# Shaping a minibinder against a MoaD/ThiS family protein

The target, a MoaD/ThiS family protein from a Dehalococcoidia bacterium: MLNAACVDSEGLVEKNVKVKLPLLLRKFAGGQEVVEVAGYDITECLGNLTAQFPGLRRWLFTKQGEVATYVRLFINRRQASVDAELKDGDELLILIAVSGG

The starting design, an 87-residue minibinder: SNDLKSLKKYVKHVEEYLEAFGEQLAEFKAEGKDTSKAETQYRIVSSYVKKIKRLIKEGDEKEARKVQKDASDAMIELQMLIVDLEQ

A model of the two together, with the target as the first chain:
């Protein structure tokens, strides 16, 4: 949940980000390879993505609402943490490191 | 044990990914794209999966977990190469 004390939706400039989905998750986004999503950072971007495509949520988030540890995130081909900030035109690549447990 | 069950599930999931990637690579190759790097990485992942399957049969869960880490890293590299081919 965003901290309302430091965040004003009018004072934050949302970035328009191209989210590239891994092959096996595209069925949850209407078969789309790339989805354009707004967000100030990766966490908000993923939240907006899964609000638009609810079927993705169980793959990207834990039941506690944190990004799942088997999710790998890349901004412009460089691995990034969930707290990384986004720039307009950034490409967010989501990959799934298959987990056995 | 539950750990062997999760290893078998891991193998099943990776094999499903490899099947899909193999079909995609065949399509890229037919389109004239240079798939050689991705094909090499595909074989590396496949080799790790075979090793994990042998270790599961031998009951060597600890070593299978070590190979699983290598297979997962190799799978991420394969996915990156496939992303390059989609461009």
């Amino acid at each position: 949940m965003l901290n309302a004390a430091c965040v004003d939706s009018e004072g934050l400039v949302e970035k328009n980000v191209k989210v590239k989905l891994p092959l096996l998750l595209r069925k949850f986004a209407g078969g789309q390879e790339v989805v354009e999503v707004a967000g100030y950072d990766i966490t908000e971007c993923l939240g907006n993505l899964t609000a638009q495509f609810p079927g993705l949520r169980r793959w990207l988030f834990t039941k506690q609402g944190e990004v799942a540890t088997y999710v790998r995130l890349f901004i412009n081909r460089r691995q990034a943490s969930v707290d990384a900030e986004l720039k307009d035109g950034d490409e967010l690549l989501i990959l799934i490191a298959v987990s056995g447990g | 044990s539950n750990d062997l069950k999760s290893l078998k599930k891991y193998v099943k999931h990776v094999e499903e990914y490899l099947e899909a990637f193999g079909e995609q690579l065949a399509e890229f190759k037919a389109e004239g794209k240079d798939t050689s790097k991705a094909e090499t990485q595909y074989r590396i992942v496949s080799s790790y999966v075979k090793k994990i399957k042998r270790l599961i049969k031998e009951g060597d869960e600890k070593e299978a977990r070590k190979v699983q880490k290598d297979a997962s890293d190799a799978m991420i590299e394969l996915q990156m190469l496939i992303v390059d081919l989609e461009q």

Binder helices 1 and 3 faced a site combining the target's helical Leu23 and Leu24, strand residues Leu93, Leu95 and Ile96, and a tail carrying Ala97, Val98 and Ser99. The target's charged Lys20, Arg26, Glu33 and Arg77 lay alongside. All structures here were modelled, and every verdict on binding is a prediction from those models, not a measurement.

Each mutant was built from, and compared with, the best binder sequence so far, called the working design.

## 1. Positions 17, 76 and 80

The first mutant combined Tyr17 to Val, Ile76 to Arg and Met80 to Ile. Tyr17 had touched the target's Leu24 and Val98; Ile76 its Arg72, Leu95 and Ala97; and Met80 its Arg77, Leu93 and Leu95.

It was expected to be a far weaker binder and was dropped. No reliable pose emerged, though arginine plausibly suited neither the hydrophobic surface nor the target's positive Arg72.

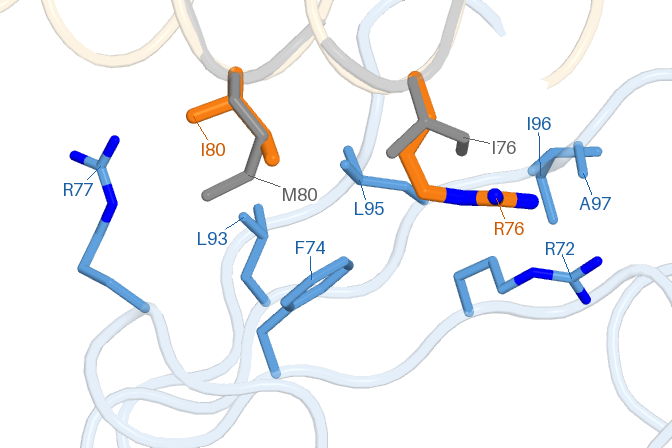
Ile76 to Arg and Met80 to Ile, overlaid on the earlier pose near the target's Arg72, Arg77 and Leu95, with old side chains gray, new ones orange and target residues blue. Dashes in these pictures mark polar contacts in a single prediction; the text follows the consensus of the predictions, so the two can differ.

## 2. Positions 10, 68 and 86

Next came Tyr10 to Glu, Gln68 to Asn and Glu86 to Asp. Tyr10 had rested on the target's Val98 and Ser99, Gln68 had grazed the tail, and Glu86 had formed salt bridges with the target's Lys20 and Arg26.

By the model, this mutant was less likely to bind, and it was set aside. Its placement was uncertain; perhaps the shorter aspartate struggled to reach both positive partners.

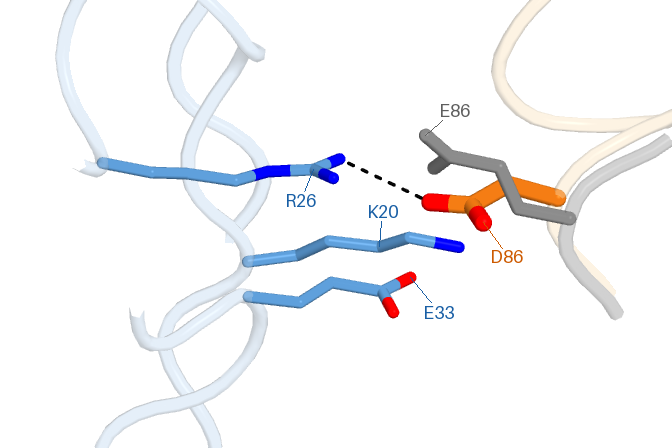
Glu86 to Asp, with the target's Lys20, Arg26 and Glu33.

## 3. Positions 68, 76 and 79

This mutant carried Gln68 to Val, Ile76 to Asn and Gln79 to Arg. Gln68 had skimmed the tail, Ile76 had covered the target's Leu95, and Gln79 had hydrogen-bonded to the backbone of the target's Ile96.

The substitutions were expected to reduce affinity sharply and were discarded. The model found no convincing arrangement, possibly because hydrophobic packing and a backbone bond were disturbed together.

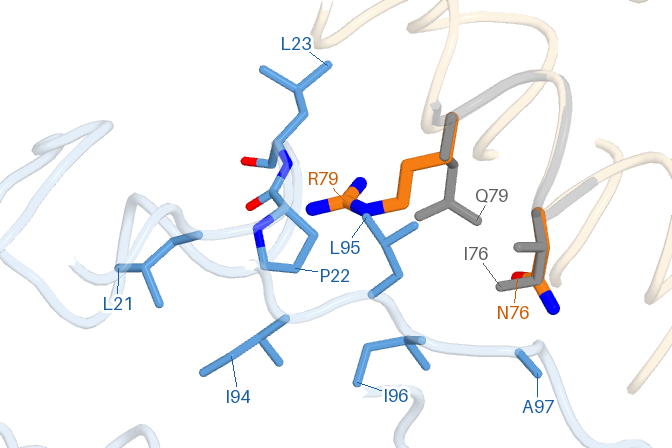
Ile76 to Asn and Gln79 to Arg, overlaid on the earlier pose near the target's Leu95, Ile96 and Ala97.

## 4. Positions 10 and 13

Tyr10 to Asp was paired with His13 to Lys. Tyr10 had lain against the target's Val98 and Ser99, which His13 only brushed.

The pair was expected to enhance affinity, and this became the working design. Asp10 made little contact, but Lys13 hydrogen-bonded to the target's Tyr70. The binder's Met75 and Ile76 picked up the target's Val98 and Phe74, respectively, while Tyr17 left Val98. Lysine's reach may have helped, though neither substitution was tested alone.

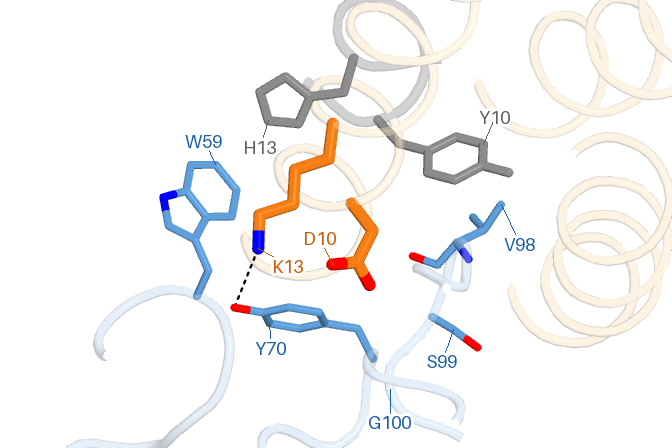
Tyr10 to Asp and His13 to Lys, with the target's Tyr70, Val98 and Ser99.

## 5. Positions 24 and 86

The substitutions here were Gln24 to Glu and Glu86 to Leu. Gln24 had touched the target's Leu23, while Glu86 had bridged its Lys20 and Arg26.

A weaker binder was expected, so neither was kept. Glu24 gained a salt bridge to the target's Arg26, but Leu86 hardly met the target, and the binder's Val83 lost the target's Lys20. The new bridge apparently could not repay those losses.

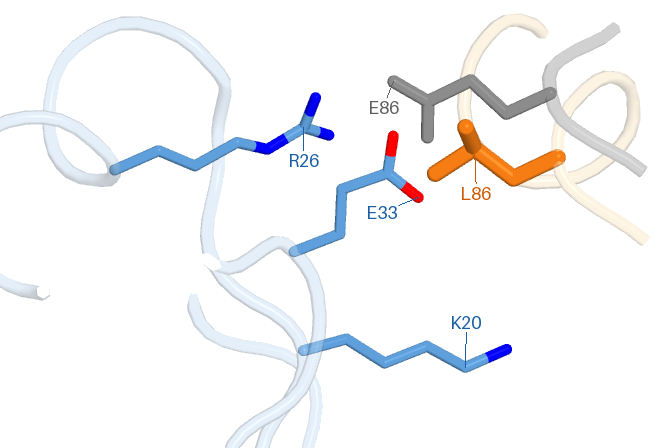
Glu86 to Leu, with the target's Lys20, Arg26 and Glu33.

## 6. Positions 17, 24 and 68

This mutant joined Tyr17 to Met, Gln24 to Tyr and Gln68 to Leu. On the target, Tyr17 had contacted Leu24 and Ile96, Gln24 had met Leu23, and Gln68 had touched Val98 and Ser99.

It was more likely to bind, by the model, and took over as the working design. Met17 and Tyr24 kept their predecessors' partners, Leu68 kept Ser99, and the binder's Ile82 reached the target's Leu23. Some packing elsewhere disappeared, so the contacts gave no clear explanation.

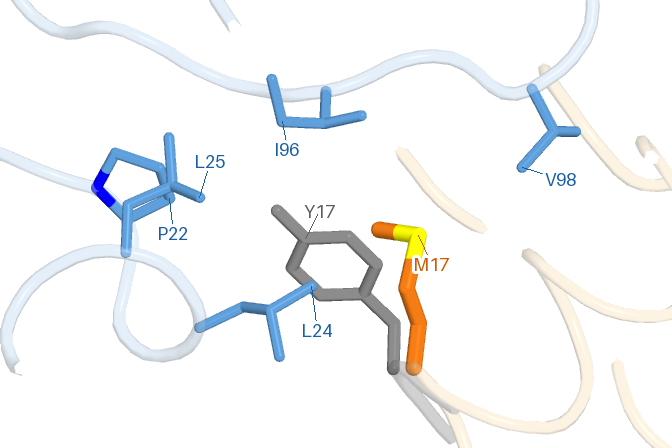
Tyr17 to Met, with the target's Leu24, Ile96 and Val98.

## 7. Positions 13, 84 and 86

Lys13 to Asn came with Asp84 to Pro and Glu86 to Leu. Lys13 had leaned on the target's Val98, Asp84 had paired with its Arg77, and Glu86 with its Lys20 and Arg26.

This mutant was much less likely to bind, by the model, and was abandoned without a dependable pose. Removing both acids presumably cost their salt bridges, and proline could have distorted helix 3.

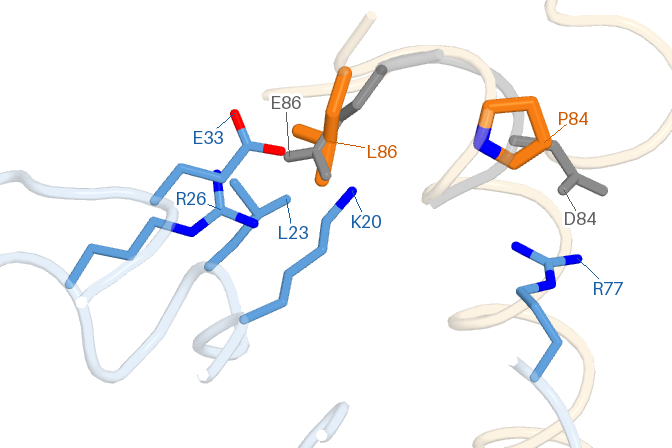
Glu86 to Leu and Asp84 to Pro, overlaid on the earlier pose near the target's Lys20, Arg26 and Arg77.

## 8. Position 14

The sole substitution was Val14 to Ala, at a residue that had sat against the target's Val98.

The mutant was expected to be a far stronger binder and became the working design. Ala14 still touched Val98, the binder's Met75 regained it, and Ser72 stopped packing on it. The binder's Lys13 now hydrogen-bonded to the backbone of the target's Ala97. The smaller side chain probably let the tail settle more snugly.

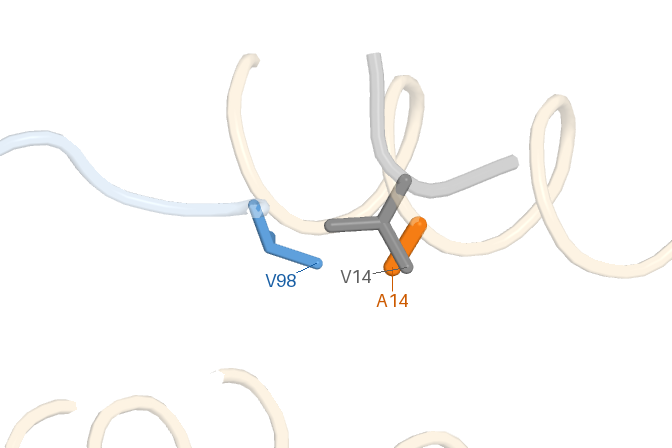
Val14 to Ala, with the target's Val98.

## 9. Positions 68, 72 and 80

Leu68 to Asp, Ser72 to Asn and Met80 to Phe were made together. Leu68 had grazed the target's Val98 and Ser99, Ser72 had hydrogen-bonded to their backbone, and Met80 had covered the target's Arg77, Leu93 and Leu95.

A large reduction in affinity was expected, and the working design stood. Yet Asn72 kept the backbone bonds, Asp68 remained marginal, and Phe80 added the target's Phe74. These contacts did not account for the decline.

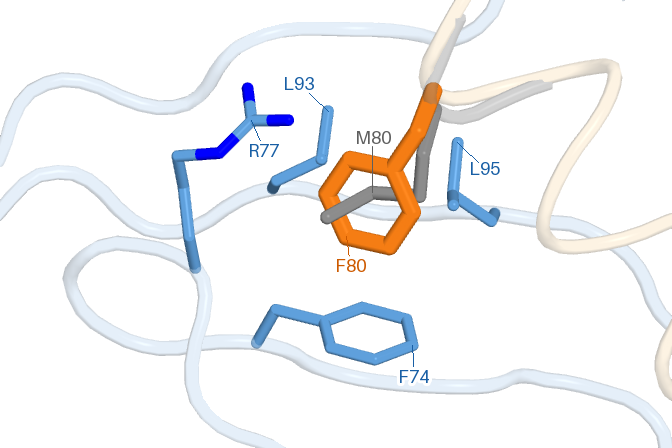
Met80 to Phe, with the target's Phe74, Arg77, Leu93 and Leu95.

## 10. Positions 68, 76 and 84

This mutant had Leu68 to Gln, Ile76 to Ala and Asp84 to Arg. Leu68 had lightly touched the tail, Ile76 had packed on the target's Arg72, Leu95 and Ala97, and Asp84 had paired with its Arg77.

It was rejected, being expected to be a much weaker binder. No trustworthy pose was found, but alanine may have left a gap, and Arg84 may have repelled the target's Arg77.

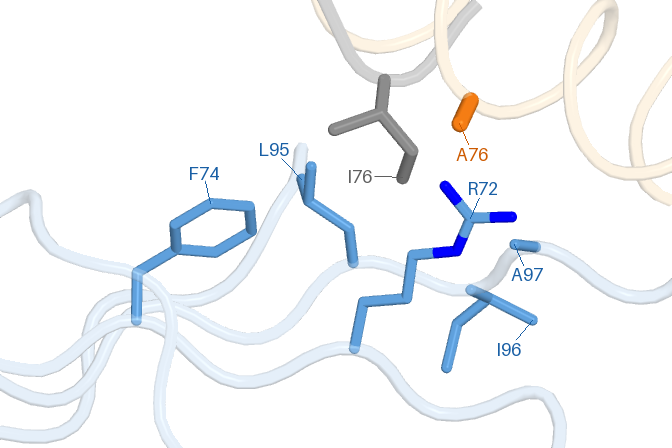
Ile76 to Ala, with the target's Arg72, Leu95 and Ala97.

## 11. Position 69

Lys69 to Ala altered a helix 3 residue with no lasting target contact.

Expected affinity was essentially unchanged, and lysine stayed. Ala69 found no partner either, suggesting that this side chain contributed little.

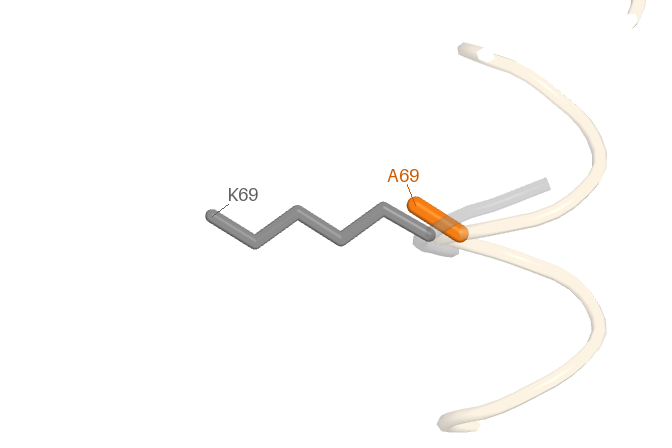
Lys69 to Ala, with no target residue near enough to draw.

## 12. Positions 13, 76 and 83

Here Lys13 to Trp accompanied Ile76 to Leu and Val83 to Asp. Lys13 had bonded to the backbone of the target's Ala97, Ile76 had covered its Leu95, and Val83 had touched its Lys20 and Leu93.

By the model, binding became far less likely, and the mutant was dropped. Trp13 traded its predecessor's bond for packing on the target's Leu24, Trp59 and Ile96, while Leu76 kept the same partners. Asp83 bridged the target's Lys20 and Arg77 but left Leu93 and sat near the negative Glu33, and the binder's Glu86 lost its bridge to Lys20. The added acid may have competed with its neighbor.

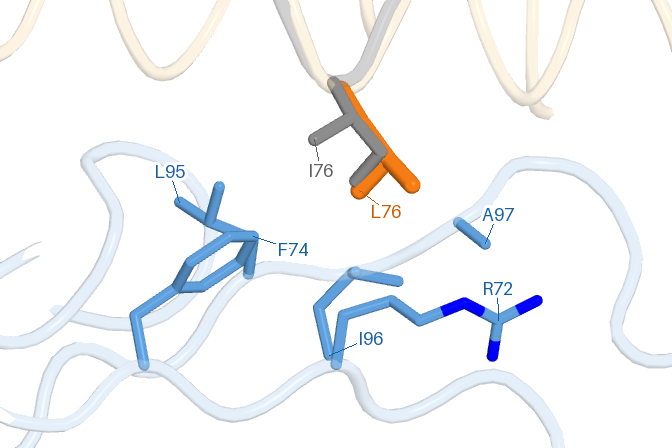
Ile76 to Leu, with the target's Arg72, Leu95 and Ala97.

## 13. Positions 10, 17 and 75

The next mutant combined Asp10 to Phe, Met17 to Ile and Met75 to Trp. Asp10 had skimmed the tail, both methionines had contacted the target's Val98, and Met17 also its Leu24.

These were expected to reduce affinity greatly and were not kept. Phe10 reached the target's Gly100, and Trp75 bonded to its Ile96 backbone. However, binder positions 13, 14 and 17 all lost Val98, and Lys13 lost its backbone bond. The added bulk may have pushed the tail away from helix 1.

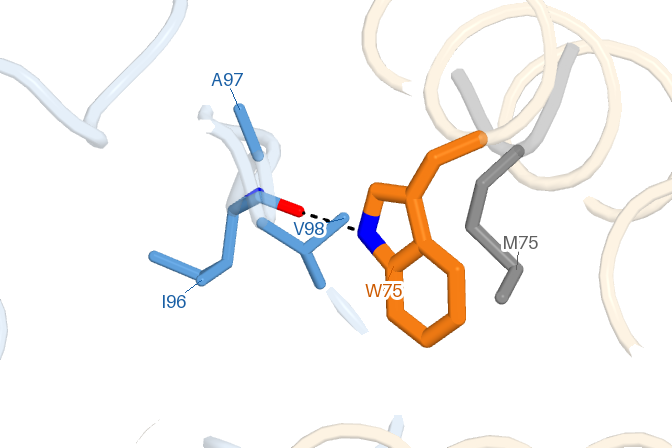
Met75 to Trp, with the target's Ile96, Ala97 and Val98.

## 14. Position 21

Phe21 to Met replaced a ring that had rested on the target's Leu23 and Leu24.

The mutant was expected to be a weaker binder, so phenylalanine remained. Met21 lost Leu23 and only brushed Leu24, suggesting that a flexible chain covered this patch less well than a flat ring.

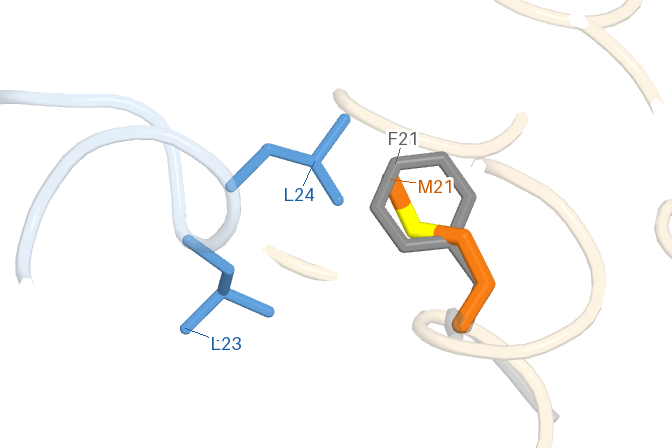
Phe21 to Met, with the target's Leu23 and Leu24.

## 15. Position 62

Lys62 to Ala changed a helix 3 residue that had no consistent target partner.

The mutant was about as likely to bind, by the model, and was not adopted. Ala62 also stayed clear of the target, and the binder's Val83 lost the target's Lys20 at little apparent cost.

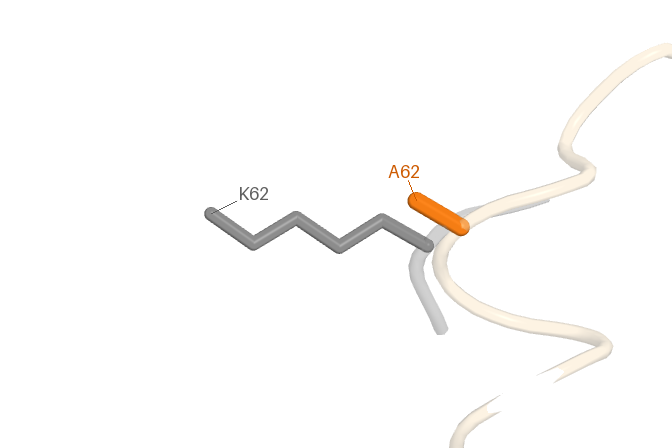
Lys62 to Ala, with no target residue within drawing range.

## 16. Positions 21, 42 and 80

Phe21 to His, Tyr42 to His and Met80 to Phe made up this mutant. Phe21 had touched the target's Leu23 and Leu24, and Met80 its Arg77, Leu93 and Leu95. Tyr42, on helix 2, had no regular contact.

A stronger binder was expected, and it became the working design. His21 kept a ring on Leu23, His42 stayed off the interface, and Phe80 added the target's Phe74. The binder's Tyr24 also hydrogen-bonded to the target's Arg26. Broader aromatic packing may have helped, but Phe80 had also appeared in the much poorer mutant 9, so it could not be credited alone.

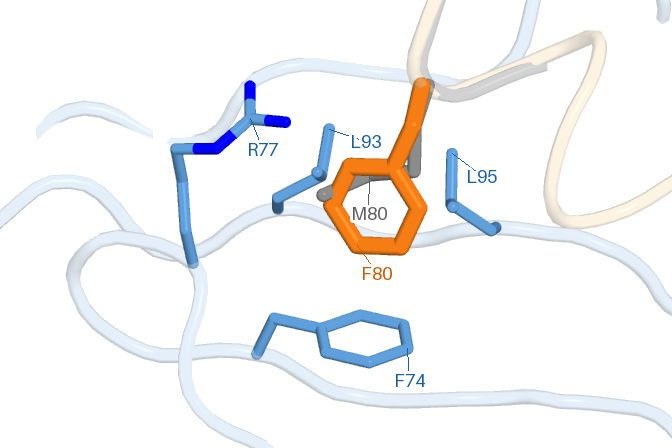
Met80 to Phe, with the target's Phe74, Arg77, Leu93 and Leu95.

## 17. Positions 83 and 86

Val83 to Ser was paired with Glu86 to Gln. Val83 had packed on the target's Lys20 and Leu93, and Glu86 had bridged its Lys20 and Arg26.

Affinity was expected to fall steeply, and both were discarded. Ser83 hydrogen-bonded to Lys20 and Gln86 to Arg26, but the salt bridges vanished, as did the bond from the binder's Tyr24. Neutral hydrogen bonds seemed a poor exchange for charge pairing.

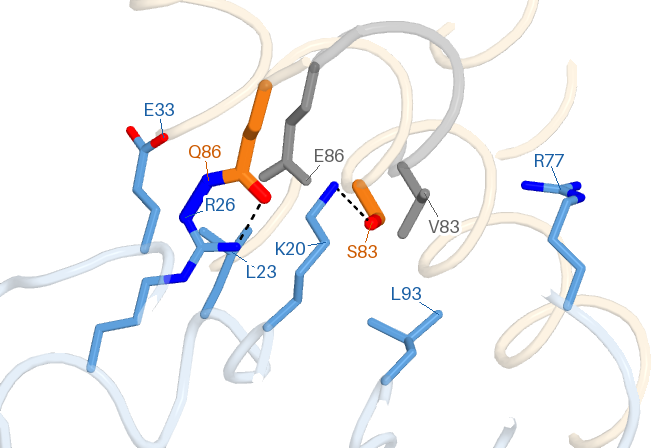
Glu86 to Gln and Val83 to Ser, with the target's Lys20, Arg26 and Leu93.

## 18. Positions 79 and 83

This mutant carried Gln79 to Ala and Val83 to Leu. Gln79 had touched the target's Leu95 and bonded to its Ile96 backbone, while Val83 had met its Lys20 and Leu93.

The model made it far less likely to bind, and the working design stayed. Ala79 kept Leu95 but could not make the bond. Leu83 retained only Leu93, and the binder's Glu86 lost its bridge to Lys20. Those polar losses probably outweighed the new packing gained elsewhere.

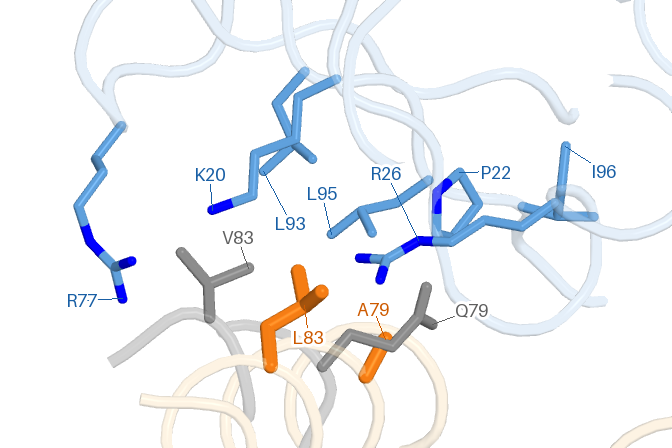
Val83 to Leu and Gln79 to Ala, with the target's Lys20, Leu93, Leu95 and Ile96.

## 19. Positions 21 and 80

His21 to Asn came with Phe80 to Leu. His21 had rested on the target's Leu23, and Phe80 had spanned its Phe74, Arg77, Leu93 and Leu95.

The mutant was expected to be a much weaker binder and was set aside. Asn21 made no stable contact, Leu80 kept only Phe74 and Leu95, and the binder's Tyr24 lost its bond to the target's Arg26. Both smaller side chains likely left target surface uncovered.

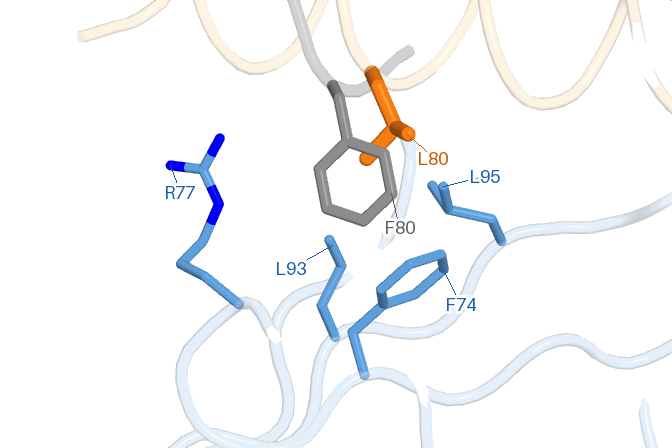
Phe80 to Leu, with the target's Phe74, Arg77, Leu93 and Leu95.

## What this target wants

The best design overall was mutant 16: SNDLKSLKKDVKKAEEMLEAHGEYLAEFKAEGKDTSKAETQHRIVSSYVKKIKRLIKEGDEKEARKVLKDASDAMIELQFLIVDLEQ

It carried Tyr10 to Asp, His13 to Lys, Val14 to Ala, Tyr17 to Met, Phe21 to His, Gln24 to Tyr, Tyr42 to His, Gln68 to Leu and Met80 to Phe. Its interface was modelled with confidence, and it was expected to be a far stronger binder than the starting design.

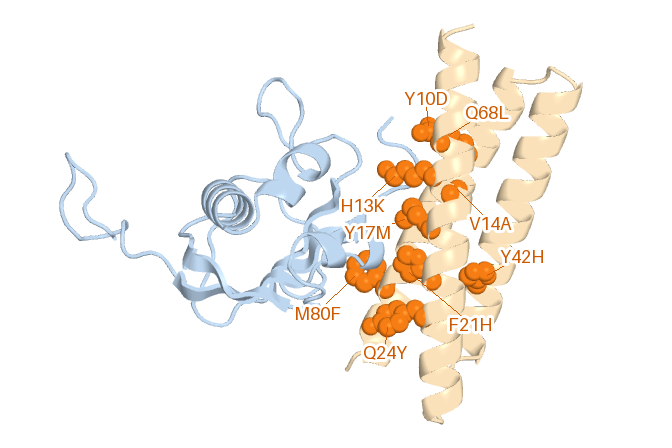
The whole final complex, with the target pale blue, the binder pale orange and side chains that differ from the start as orange spheres.

The predictions favored a close fit around the target's Val98, with a small alanine at binder position 14 and flexible methionines at 17 and 75. They also favored hydrogen bonds to the target's backbone from Ile96 to Ser99, supplied by the binder's Lys13, Ser72 and Gln79.

Over the target's Leu93 and Leu95, the preferred binder side chains were hydrophobic: Ile76, Phe80 and a compact Val83. The target's Leu23 was best served by rings at binder positions 21 and 24. Its positive Lys20, Arg26 and Arg77 called for the binder's acidic Glu86 and Asp84.

The predictions disfavored mutants that removed those acids, put polar residues at 76 or 83, crowded the tail or gave up the ring at 21. Only positions 14 and 21 showed an effect in single substitutions, so the other preferences remained inferences from combined changes.